Mutating an antibody Fv against a ricin B lectin domain

The target is a ricin B lectin domain-containing protein from Pasteurellaceae.

Target sequence: MIAYRCHGKANQRFEFVNSQIKVNGQCLDVGGERQNDGAKVITYRCHGGENQQWFRDGQQIRSSMSGKCLDIGKQGNKLAIYQCDGSRGQQFFY

Starting Fv, with its heavy and light chains each numbered sequentially: VH: EVKLEESGGGLVQPGGSMKLSCAASGFTFSDFNMNWVRQSPEKGLEWVAEILSKANDSAIYYAESVKERFTILRDDSKSSVYLQMNSLRAEDTGIYYCSRPPIRRRDNPDLNTEVWGAGTTVTVSS VL: DIQMTQSPTSLSASVGETVTITCRTSENADFKLTWYQQKQGKSPQVLVYNADRLADGVPSRFSGSGSGTQYSLKINSLQPEDFGTYYCQHLGATSSTFGGGTKLEIK

Modelled complex:
């Protein structure tokens, strides 16, 4: 299953595999297992920890660890987690 | 009880080859990433290689210092990880540990433990 | 690979003192830093992970801190059993790097 951001000119393709989101064979990872708003999301070698687990909630992608939303926009082009607010940077299409 | 047991170390001449083994027990081996880490008096601890779990296609990462000379392998049916070492050099001398990185999840805290073996010694000397 | 500078290389301290060991990284480590204690003849044991999280069973006199490129391990009220060698490790996206180690001797 593939999800991608709904705005901007670039399609960022995220492949959901076993609650992981894979990008070029690596996993989206909330760095240092941080749970605060603005915590960075990086690509990292896959390990199955909770900071690499995500679930879909409508068009939102949420961290299993904190329940916060994957966001692009609030930190420019950098991925981060933020409290879910329904903004366009938190909406992904399948 | 979670255990890791390394074997296969010994004395080898420069340019030679050696294969290390790490036998695992007490956990579902195929669920875990596995590492080799070595230690020498000159350099201290040095990460060597990691092989990811079966679910992550057993993807492999190497330290630059061993790339193209060492091969990490896993055999999930034998709950074992191996390190094939070729073109050995004096600086490869050390104690070689296998380790199991944790899987940190609230729903299974037993997986949160990083586990190390006792190590096996490799000496590369004329 | 990231470069790691661990200091001091060695130190001697008395029981009851507080000591700090520092690890500097050549680039942002993103809190992916682990502190180990290694006693002579034994494999390393995790003290702190993710820069500031204490591993289970580790006494609360140990603590980790830091962000970015500088991280520290603090040992309050040093005990005789704390002697040994301490290592930091950066857990990078595709590789891992240990610091050079700090030998702690207790007087």
């Amino acid at each position: 299953m593939i999800a991608y951001r709904c705005h901007g000119k670039a399609n960022q393709r995220f492949e959901f595999v076993n609650s992981q989101i894979k990008v070029n064979g690596q996993c989206l990872d909330v760095g240092g297992e941080r749970q605060n708003d603005g915590a960075k999301v990086i690509t990292y070698r896959c390990h199955g920890g909770e900071n690499q687990q995500w679930f879909r909630d409508g068009q939102q992608i949420r961290s299993s660890m904190s329940g916060k939303c994957l966001d692009i926009g609030k930190q420019g082009n950098k991925l981060a987690i933020y409290q879910c607010d329904g903004s366009r940077g938190q909406q992904f299409f399948y | 009880e979670v255990k890791l047991e390394e074997s296969g170390g010994g004395l080898v001449q420069p340019g030679g080859s050696m294969k290390l083994s790490c036998a695992a027990s007490g956990f579902t081996f195929s669920d875990f990433n596995m590492n080799w880490v070595r230690q020498s008096p000159e350099k201290g601890l040095e990460w060597v290689a990691e092989i990811l779990s079966k679910a992550n296609d057993s993807a492999i990462y190497y330290a630059e210092s061993v790339k193209e000379r060492f091969t990490i392998l896993r055999d999930d049916s034998k709950s074992s990880v191996y390190l094939q070492m070729n073109s050995l050099r004096a600086e490869d001398t050390g104690i070689y540990y296998c380790s199991r990185p944790p899987i940190r999840r609230r729903d299974n805290p037993d997986l949160n433990t990083e586990v190390w073996g006792a190590g096996t010694t490799v000496t590369v000397s004329s | 690979d990231i470069q790691m500078t661990q200091s001091p290389t060695s130190l001697s301290a008395s029981v009851g003192e507080t000591v700090t060991i520092t690890c500097r990284t050549s680039e942002n480590a993103d809190f992916k830093l682990t502190w180990y204690q290694q006693k002579q003849g034994k494999s390393p044991q995790v003290l702190v992970y993710n820069a500031d999280r204490l591993a289970d069973g580790v006494p609360s006199r140990f603590s980790g801190s830091g962000s970015g490129t500088q991280y520290s391990l603090k040992i309050n009220s040093l005990q005789p059993e704390d002697f040994g060698t301490y290592y930091c490790q950066h857990l990078g996206a595709t590789s891992s790097t240990f610091g050079g180690g700090t030998k702690l001797e207790i007087k």

Every structure and binding effect described here is computed rather than measured.

1. Heavy R104 forms a salt bridge with target E33, and light F31 rests against target R34. Does heavy R104Q/light F31Y leave binding intact? Prediction: No, it impairs binding, so the starting design remains the reference, the best so far. Both new residues keep their packing, and glutamine retains a backbone hydrogen bond with target E50. The salt bridge passes to light R53, perhaps an inadequate substitute, but this design alone cannot separate the mutations.

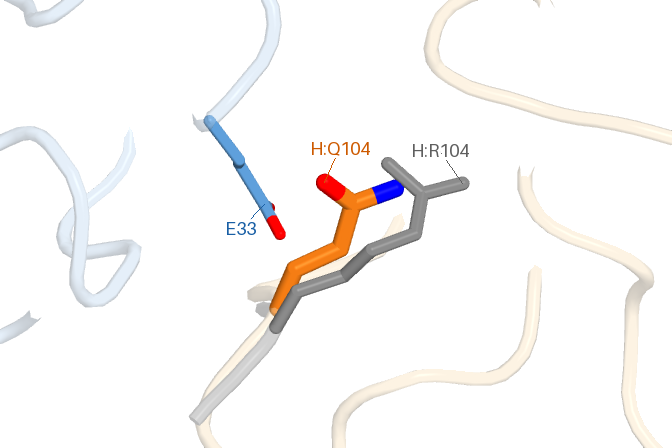
Heavy R104Q beside target E33, with the old side chain gray, the new one orange and the target blue. The close-ups each come from a single predicted structure, whose polar contacts are dashed; the text follows the consensus of the predictions, so the two can differ.

2. Would light F31Y alone, adding a hydroxyl to the ring that meets target R34, be a gain or a loss for binding? Prediction: Neither one, and it is not kept. Tyrosine lies against target R34 as phenylalanine does, so either ring seems to serve. This points to heavy R104Q as the likely cause of the previous loss.

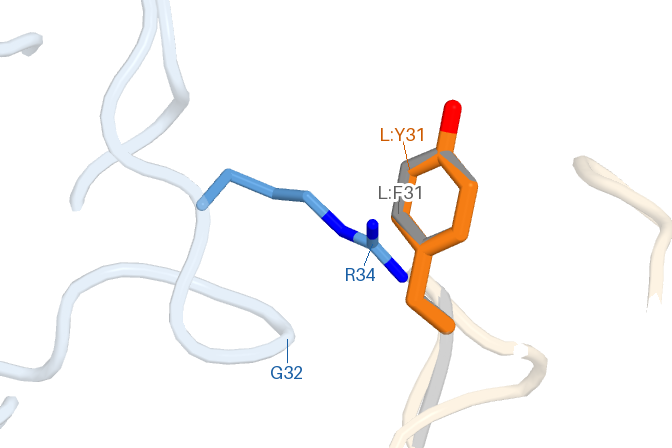
Light F31Y with target G32 and R34.

3. Light N50 sits against target G32 and E33, hydrogen bonding to E33 and, through its backbone, to target R34. Is the light N50L variant a poorer binder than the reference? Prediction: Yes, a poorer binder. Leucine keeps the packing but loses the hydrogen bonds, and the salt bridge from light D52 to target R34 also disappears. This charged loop probably needs a polar partner.

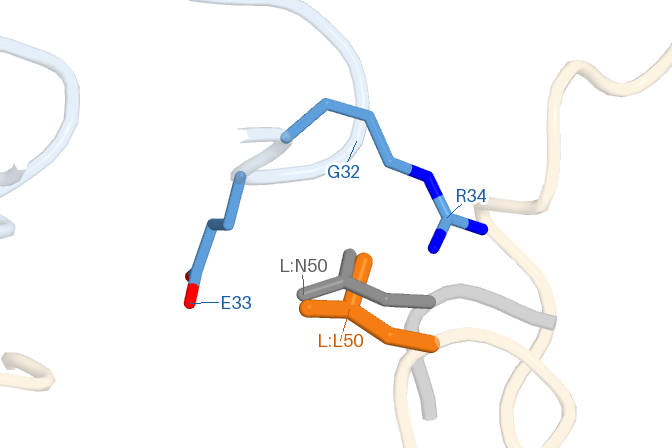
Light N50L with target G32, E33 and R34.

4. Light D52 pairs with target R34, while light S96 only grazes target R45. How does light D52Y/S96A compare with the reference? Prediction: It probably underperforms the reference by a wide margin. The variant cannot be placed reliably on the target, so its contacts are unknown. Losing the acidic partner of target R34 is a plausible cause, though light S96A may contribute.

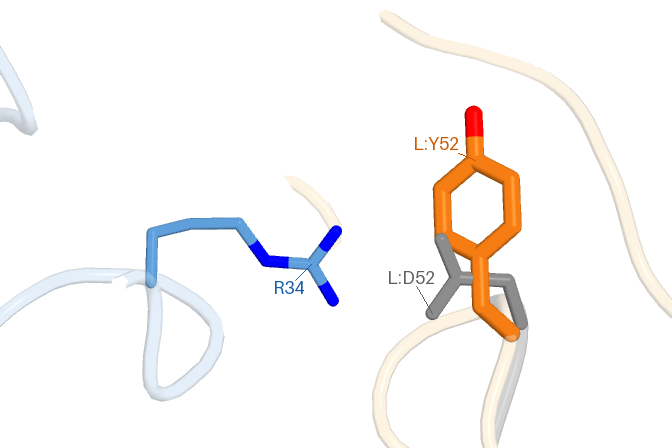
Light D52Y overlaid on the reference pose, beside target R34.

5. Heavy R104 offers target E33 both packing and an opposite charge. Quick check on heavy R104I: gain, loss, or wash? Prediction: Loss. Isoleucine still touches target E33 and keeps the backbone bond with target E50, but cannot form a salt bridge. Glutamine shows the same pattern, suggesting that arginine's charge supplies something packing does not.

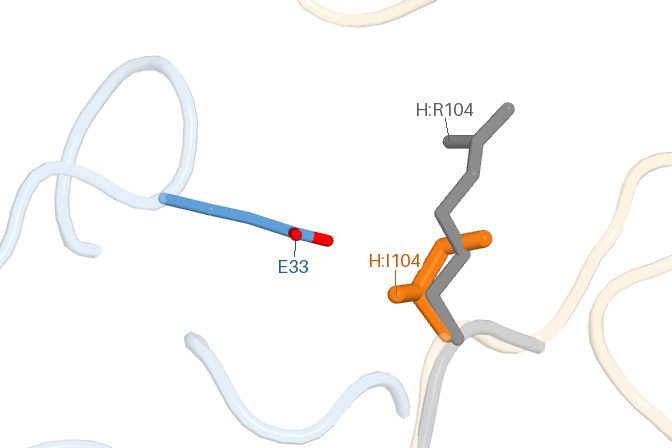
Heavy R104I beside target E33.

6. Heavy D57 makes only marginal contact with target K22, and light D52 forms its salt bridge with target R34. Does heavy D57G/light D52N leave binding intact? Prediction: No, it impairs binding severely. No dependable bound arrangement emerges. Asparagine is about the size of aspartate but neutral, which hints that charge matters at light 52. However, heavy D57G also removes a charge and could loosen its loop.

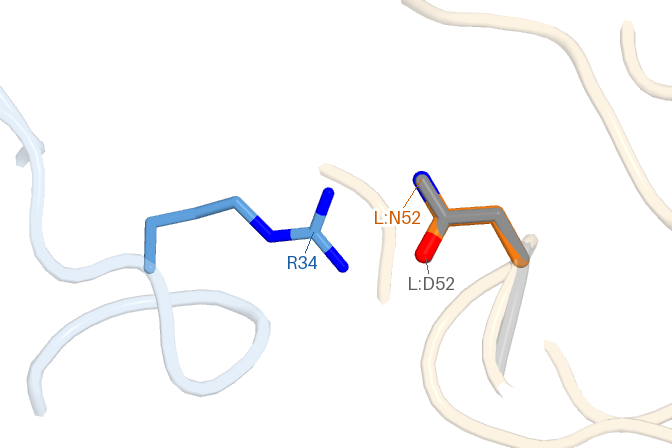
Light D52N overlaid on the reference pose, beside target R34.

7. Light L91, in CDR-L3, hydrogen bonds to target Y44 through its backbone. Would light L91I be a gain or a loss for binding? Prediction: A gain, and this design becomes the reference. The backbone bond persists, light D30 now touches target I42, and light G92 loses its bond to target Y44. Isoleucine branches closer to the backbone and may adjust the loop, but the contacts do not clearly explain the gain.

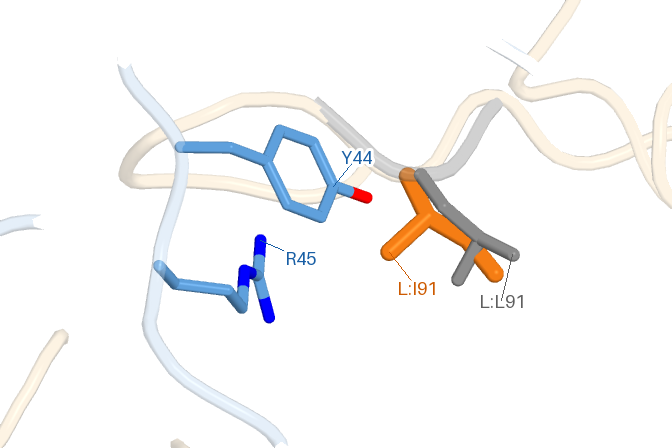
Light L91I with target Y44 and R45.

8. Light K32, in CDR-L1, forms a salt bridge with target D29 and lies against target G31 and Y44. Is the light K32E variant a poorer binder than the reference? Prediction: No, a roughly equivalent binder, and the reference stands. Glutamate brings a like charge near target D29, yet stays against target Y44 and hydrogen bonds to the backbone of target G32. That bond may offset the repulsion, or the original salt bridge may be worth little.

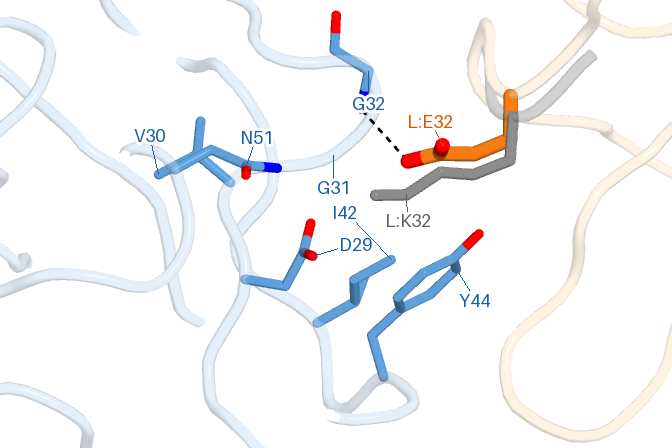
Light K32E among target residues including D29, G32 and Y44.

9. Heavy R106, in CDR-H3, holds target E50 through a salt bridge, packing and a backbone hydrogen bond, and also bonds to the backbone of target S64. How does heavy R106N compare with the reference? Prediction: It probably falls far below the reference. Asparagine still touches and hydrogen bonds to target E50, but the salt bridge and the link to target S64 are gone. The site appears to need arginine's charge and reach.

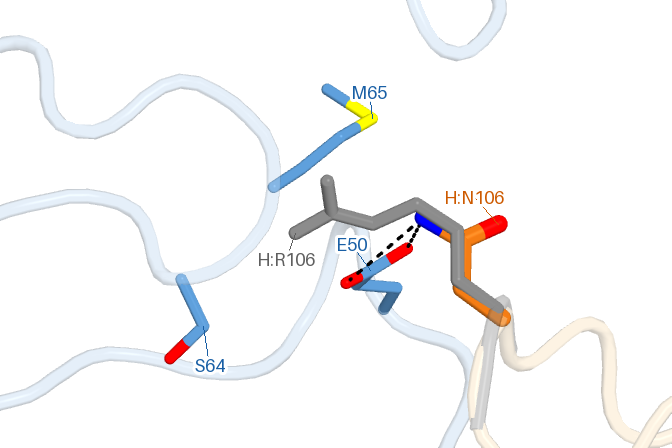
Heavy R106N with target E50, S64 and M65.

10. Heavy N56 leans on target C46, and light D52 pairs with target R34. Is heavy N56F/light D52S a gain, a loss, or a wash? Prediction: A large loss. The modelled complex is too uncertain to reveal contacts. Phenylalanine may crowd its site, while serine removes the charge facing target R34. Replacing light D52 is the common thread with designs 4 and 6, although it always comes with another mutation.

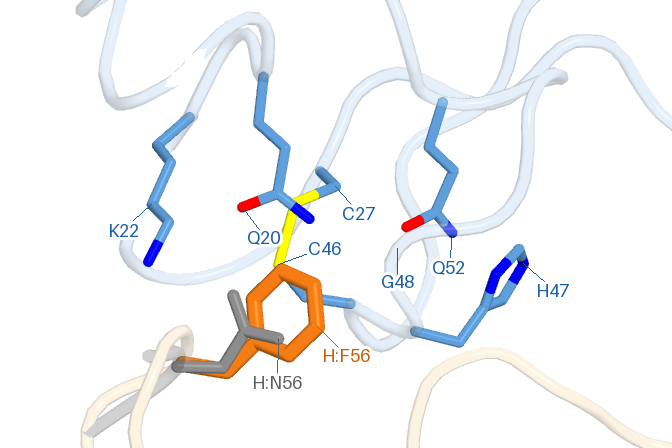
Heavy N56F overlaid on the reference pose, near target residues including K22, C46 and H47.

11. Heavy A55, in CDR-H2, just brushes target K22. Does heavy A55S leave binding intact? Prediction: Yes, essentially untouched, and alanine stays. Serine makes the same faint contact, so its added hydroxyl apparently finds no useful partner.

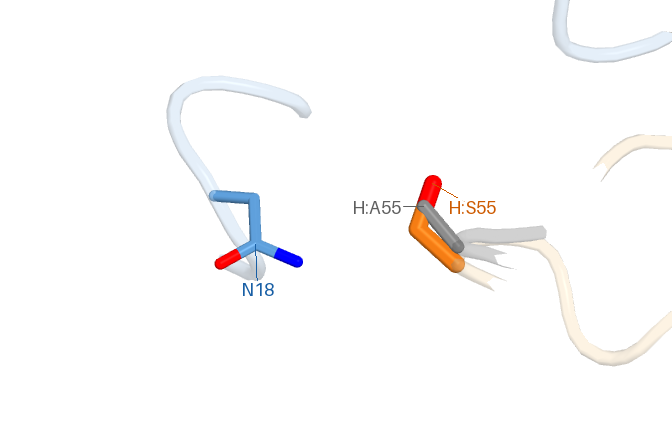
Heavy A55S with target N18.

12. Light K32 pairs with target D29 and contacts target G31 and Y44. Would light K32R be a gain or a loss for binding? Prediction: A gain, carried into the reference alongside light L91I. Arginine keeps those contacts and also reaches target I42. Light D30 shifts its packing from target I42 to K40, and light G92 regains its bond to target Y44. Since glutamate is tolerated here, the benefit probably owes more to the broad, flat guanidinium group's packing than to charge.

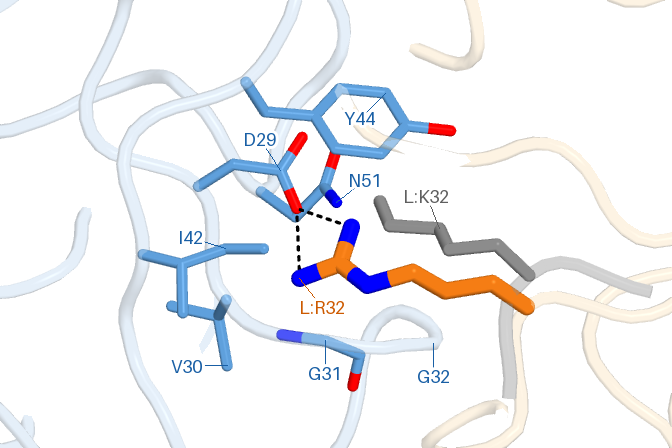
Light K32R among target residues including D29, G31, I42 and Y44.

13. Heavy R105 hydrogen bonds to the backbone of target G48 and lies along target G49. Is the heavy R105H variant a poorer binder than the reference? Prediction: Yes, a much poorer binder. Histidine only skims target G48, E50 and Q53. Glycines leave the target backbone exposed, and a short, rigid ring probably cannot reach it as arginine does.

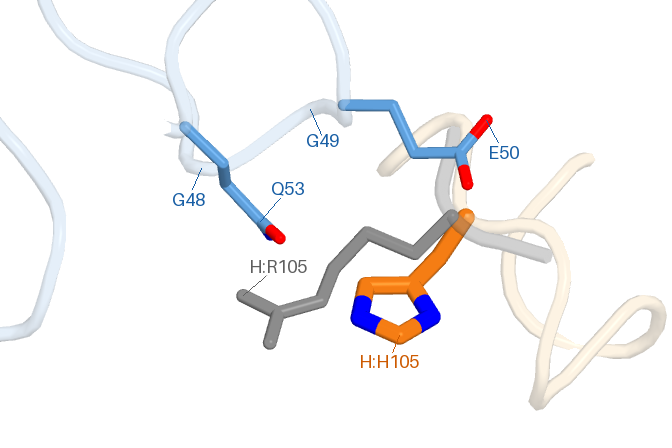
Heavy R105H with target G48, G49, E50 and Q53.

14. How does heavy R105S, putting a small polar residue where arginine meets target G48 and G49, compare with the reference? Prediction: It probably underperforms the reference. Serine loses those contacts and scarcely reaches target E50, again suggesting that length matters. The loss is milder than with histidine, perhaps because a small side chain is easier to accommodate.

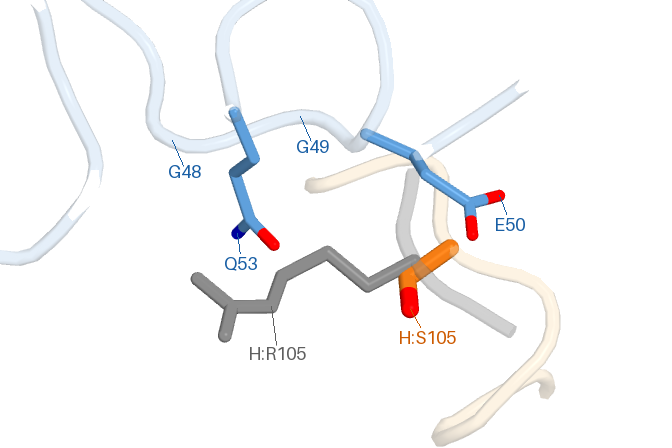
Heavy R105S with target G48, G49, E50 and Q53.

15. Light R53, in CDR-L2, sits close to the like charge of target R34. Quick check on light R53N: gain, loss, or wash? Prediction: A large loss. Asparagine removes the apparent repulsion and hardly touches target R34, while light A93 loses its backbone bond to target Q26. These contacts do not explain so large an effect. Arginine might support its own loop or attract target E33, with which it pairs in designs 1 and 3.

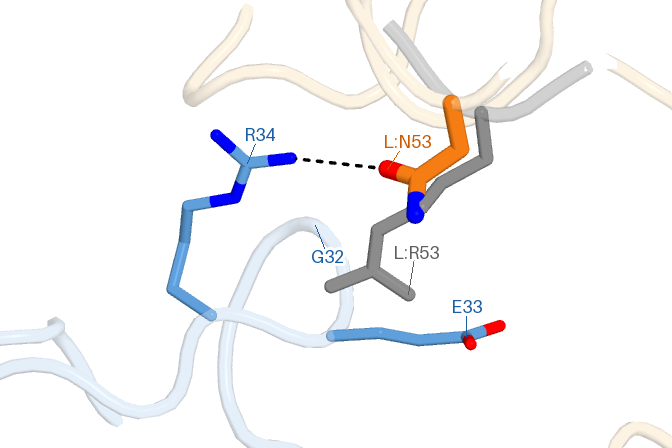
Light R53N with target G32, E33 and R34.

16. Heavy L52 rests on target C46, and the backbone of light I91 bonds to target Y44. Does heavy L52G/light I91S leave binding intact? Prediction: Yes, and it improves it, so both mutations join the reference. Serine keeps the backbone bond, while glycine makes no lasting contact. Nearby, heavy N56 gains a hydrogen bond to the backbone of target C46 and packing against target H47, and heavy D57 forms a salt bridge with target K22. Removing leucine may let CDR-H2 settle closer, but neither mutation can be credited alone.

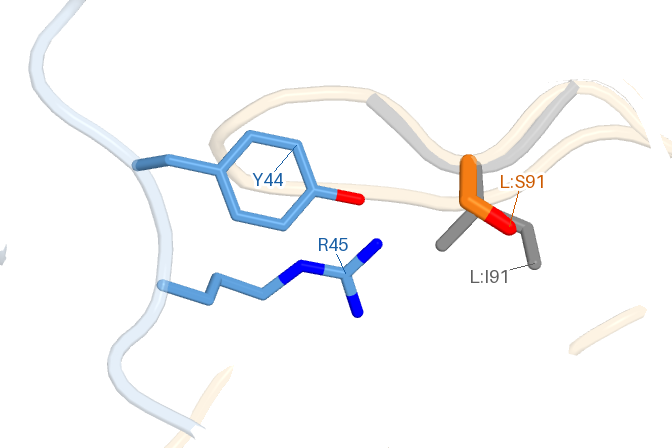
Light I91S with target Y44 and R45.

17. Heavy N56 now fits against target C46 and H47 and bonds to the C46 backbone. Would heavy N56R be a gain or a loss for binding? Prediction: A large loss. Arginine keeps the packing but not the hydrogen bond. Heavy A55 also loses a backbone bond to target K22, and heavy R105 loses contacts with target G48 and Q53. The longer side chain probably disturbs a close fit that suits asparagine.

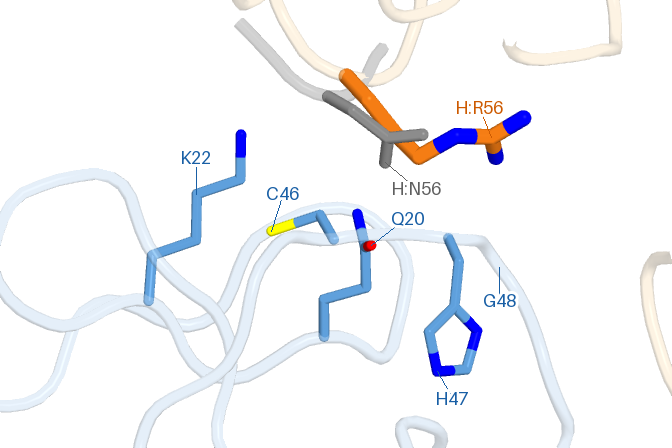
Heavy N56R with target Q20, K22, C46, H47 and G48.

18. Light R32 pairs with target D29 and presses against target I42 and Y44. Is the light R32K variant a poorer binder than the reference? Prediction: Yes, a far poorer binder, so arginine stays. Lysine retains the salt bridge and the target Y44 contact but misses target I42. Other contacts rearrange, with light D30 gaining a salt bridge to target K40 and heavy R105 losing its bond to target G48. As in design 12, arginine's shape seems to offer more than charge alone.

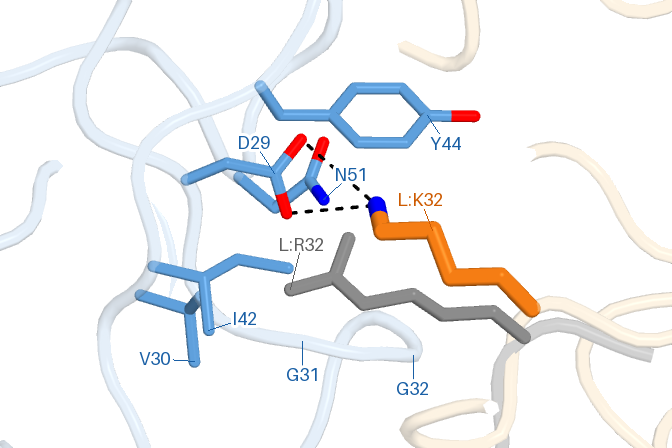
Light R32K among target residues including D29, I42 and Y44.

The best overall is design 16, which differs from the start by heavy L52G and light K32R/L91S. It is predicted to bind far better than the starting Fv, and its interface is modelled with confidence.

Final sequence: VH: EVKLEESGGGLVQPGGSMKLSCAASGFTFSDFNMNWVRQSPEKGLEWVAEIGSKANDSAIYYAESVKERFTILRDDSKSSVYLQMNSLRAEDTGIYYCSRPPIRRRDNPDLNTEVWGAGTTVTVSS VL: DIQMTQSPTSLSASVGETVTITCRTSENADFRLTWYQQKQGKSPQVLVYNADRLADGVPSRFSGSGSGTQYSLKINSLQPEDFGTYYCQHSGATSSTFGGGTKLEIK

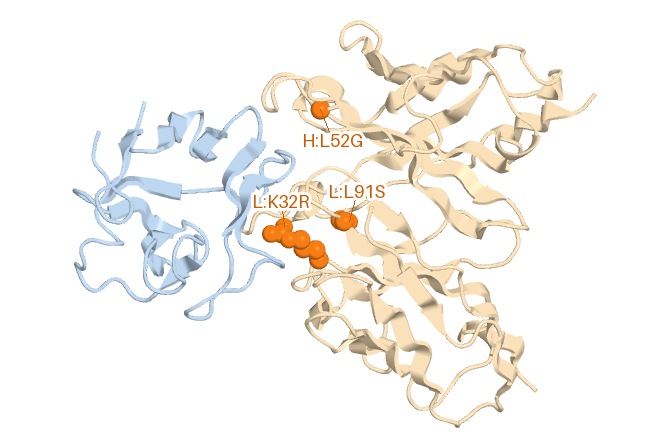
The whole final complex, with the target pale blue, the binder pale orange and side chains that differ from the start as orange spheres.

What does this target want from a binder? The predictions favor arginines at heavy 104 to 106, facing target E33 and the loop from target G48 to E50. Charge and reach both appear useful, although heavy R104 touches target E33 without a salt bridge in the final model. They also favor arginine at light 32, where it spans target D29, I42 and Y44.

Around target E33 and R34, the predictions favor polar light N50, basic light R53 and probably acidic light D52, whose role is never isolated. Near target C46 and K22, they favor compact, hydrogen-bonding heavy N56, with heavy D57 supplying a salt bridge. CDR-L3 holds target Y44 and R45 mainly through its backbone, while heavy E50 and Y61 meet target R45 with charge and packing. Small residues at heavy 52 and light 91 are favored as a pair.

The predictions argue against shortening the CDR-H3 arginines, making light 50 hydrophobic, adding bulk at heavy 56 or removing the charges of CDR-L2, even one that looks repulsive in the model.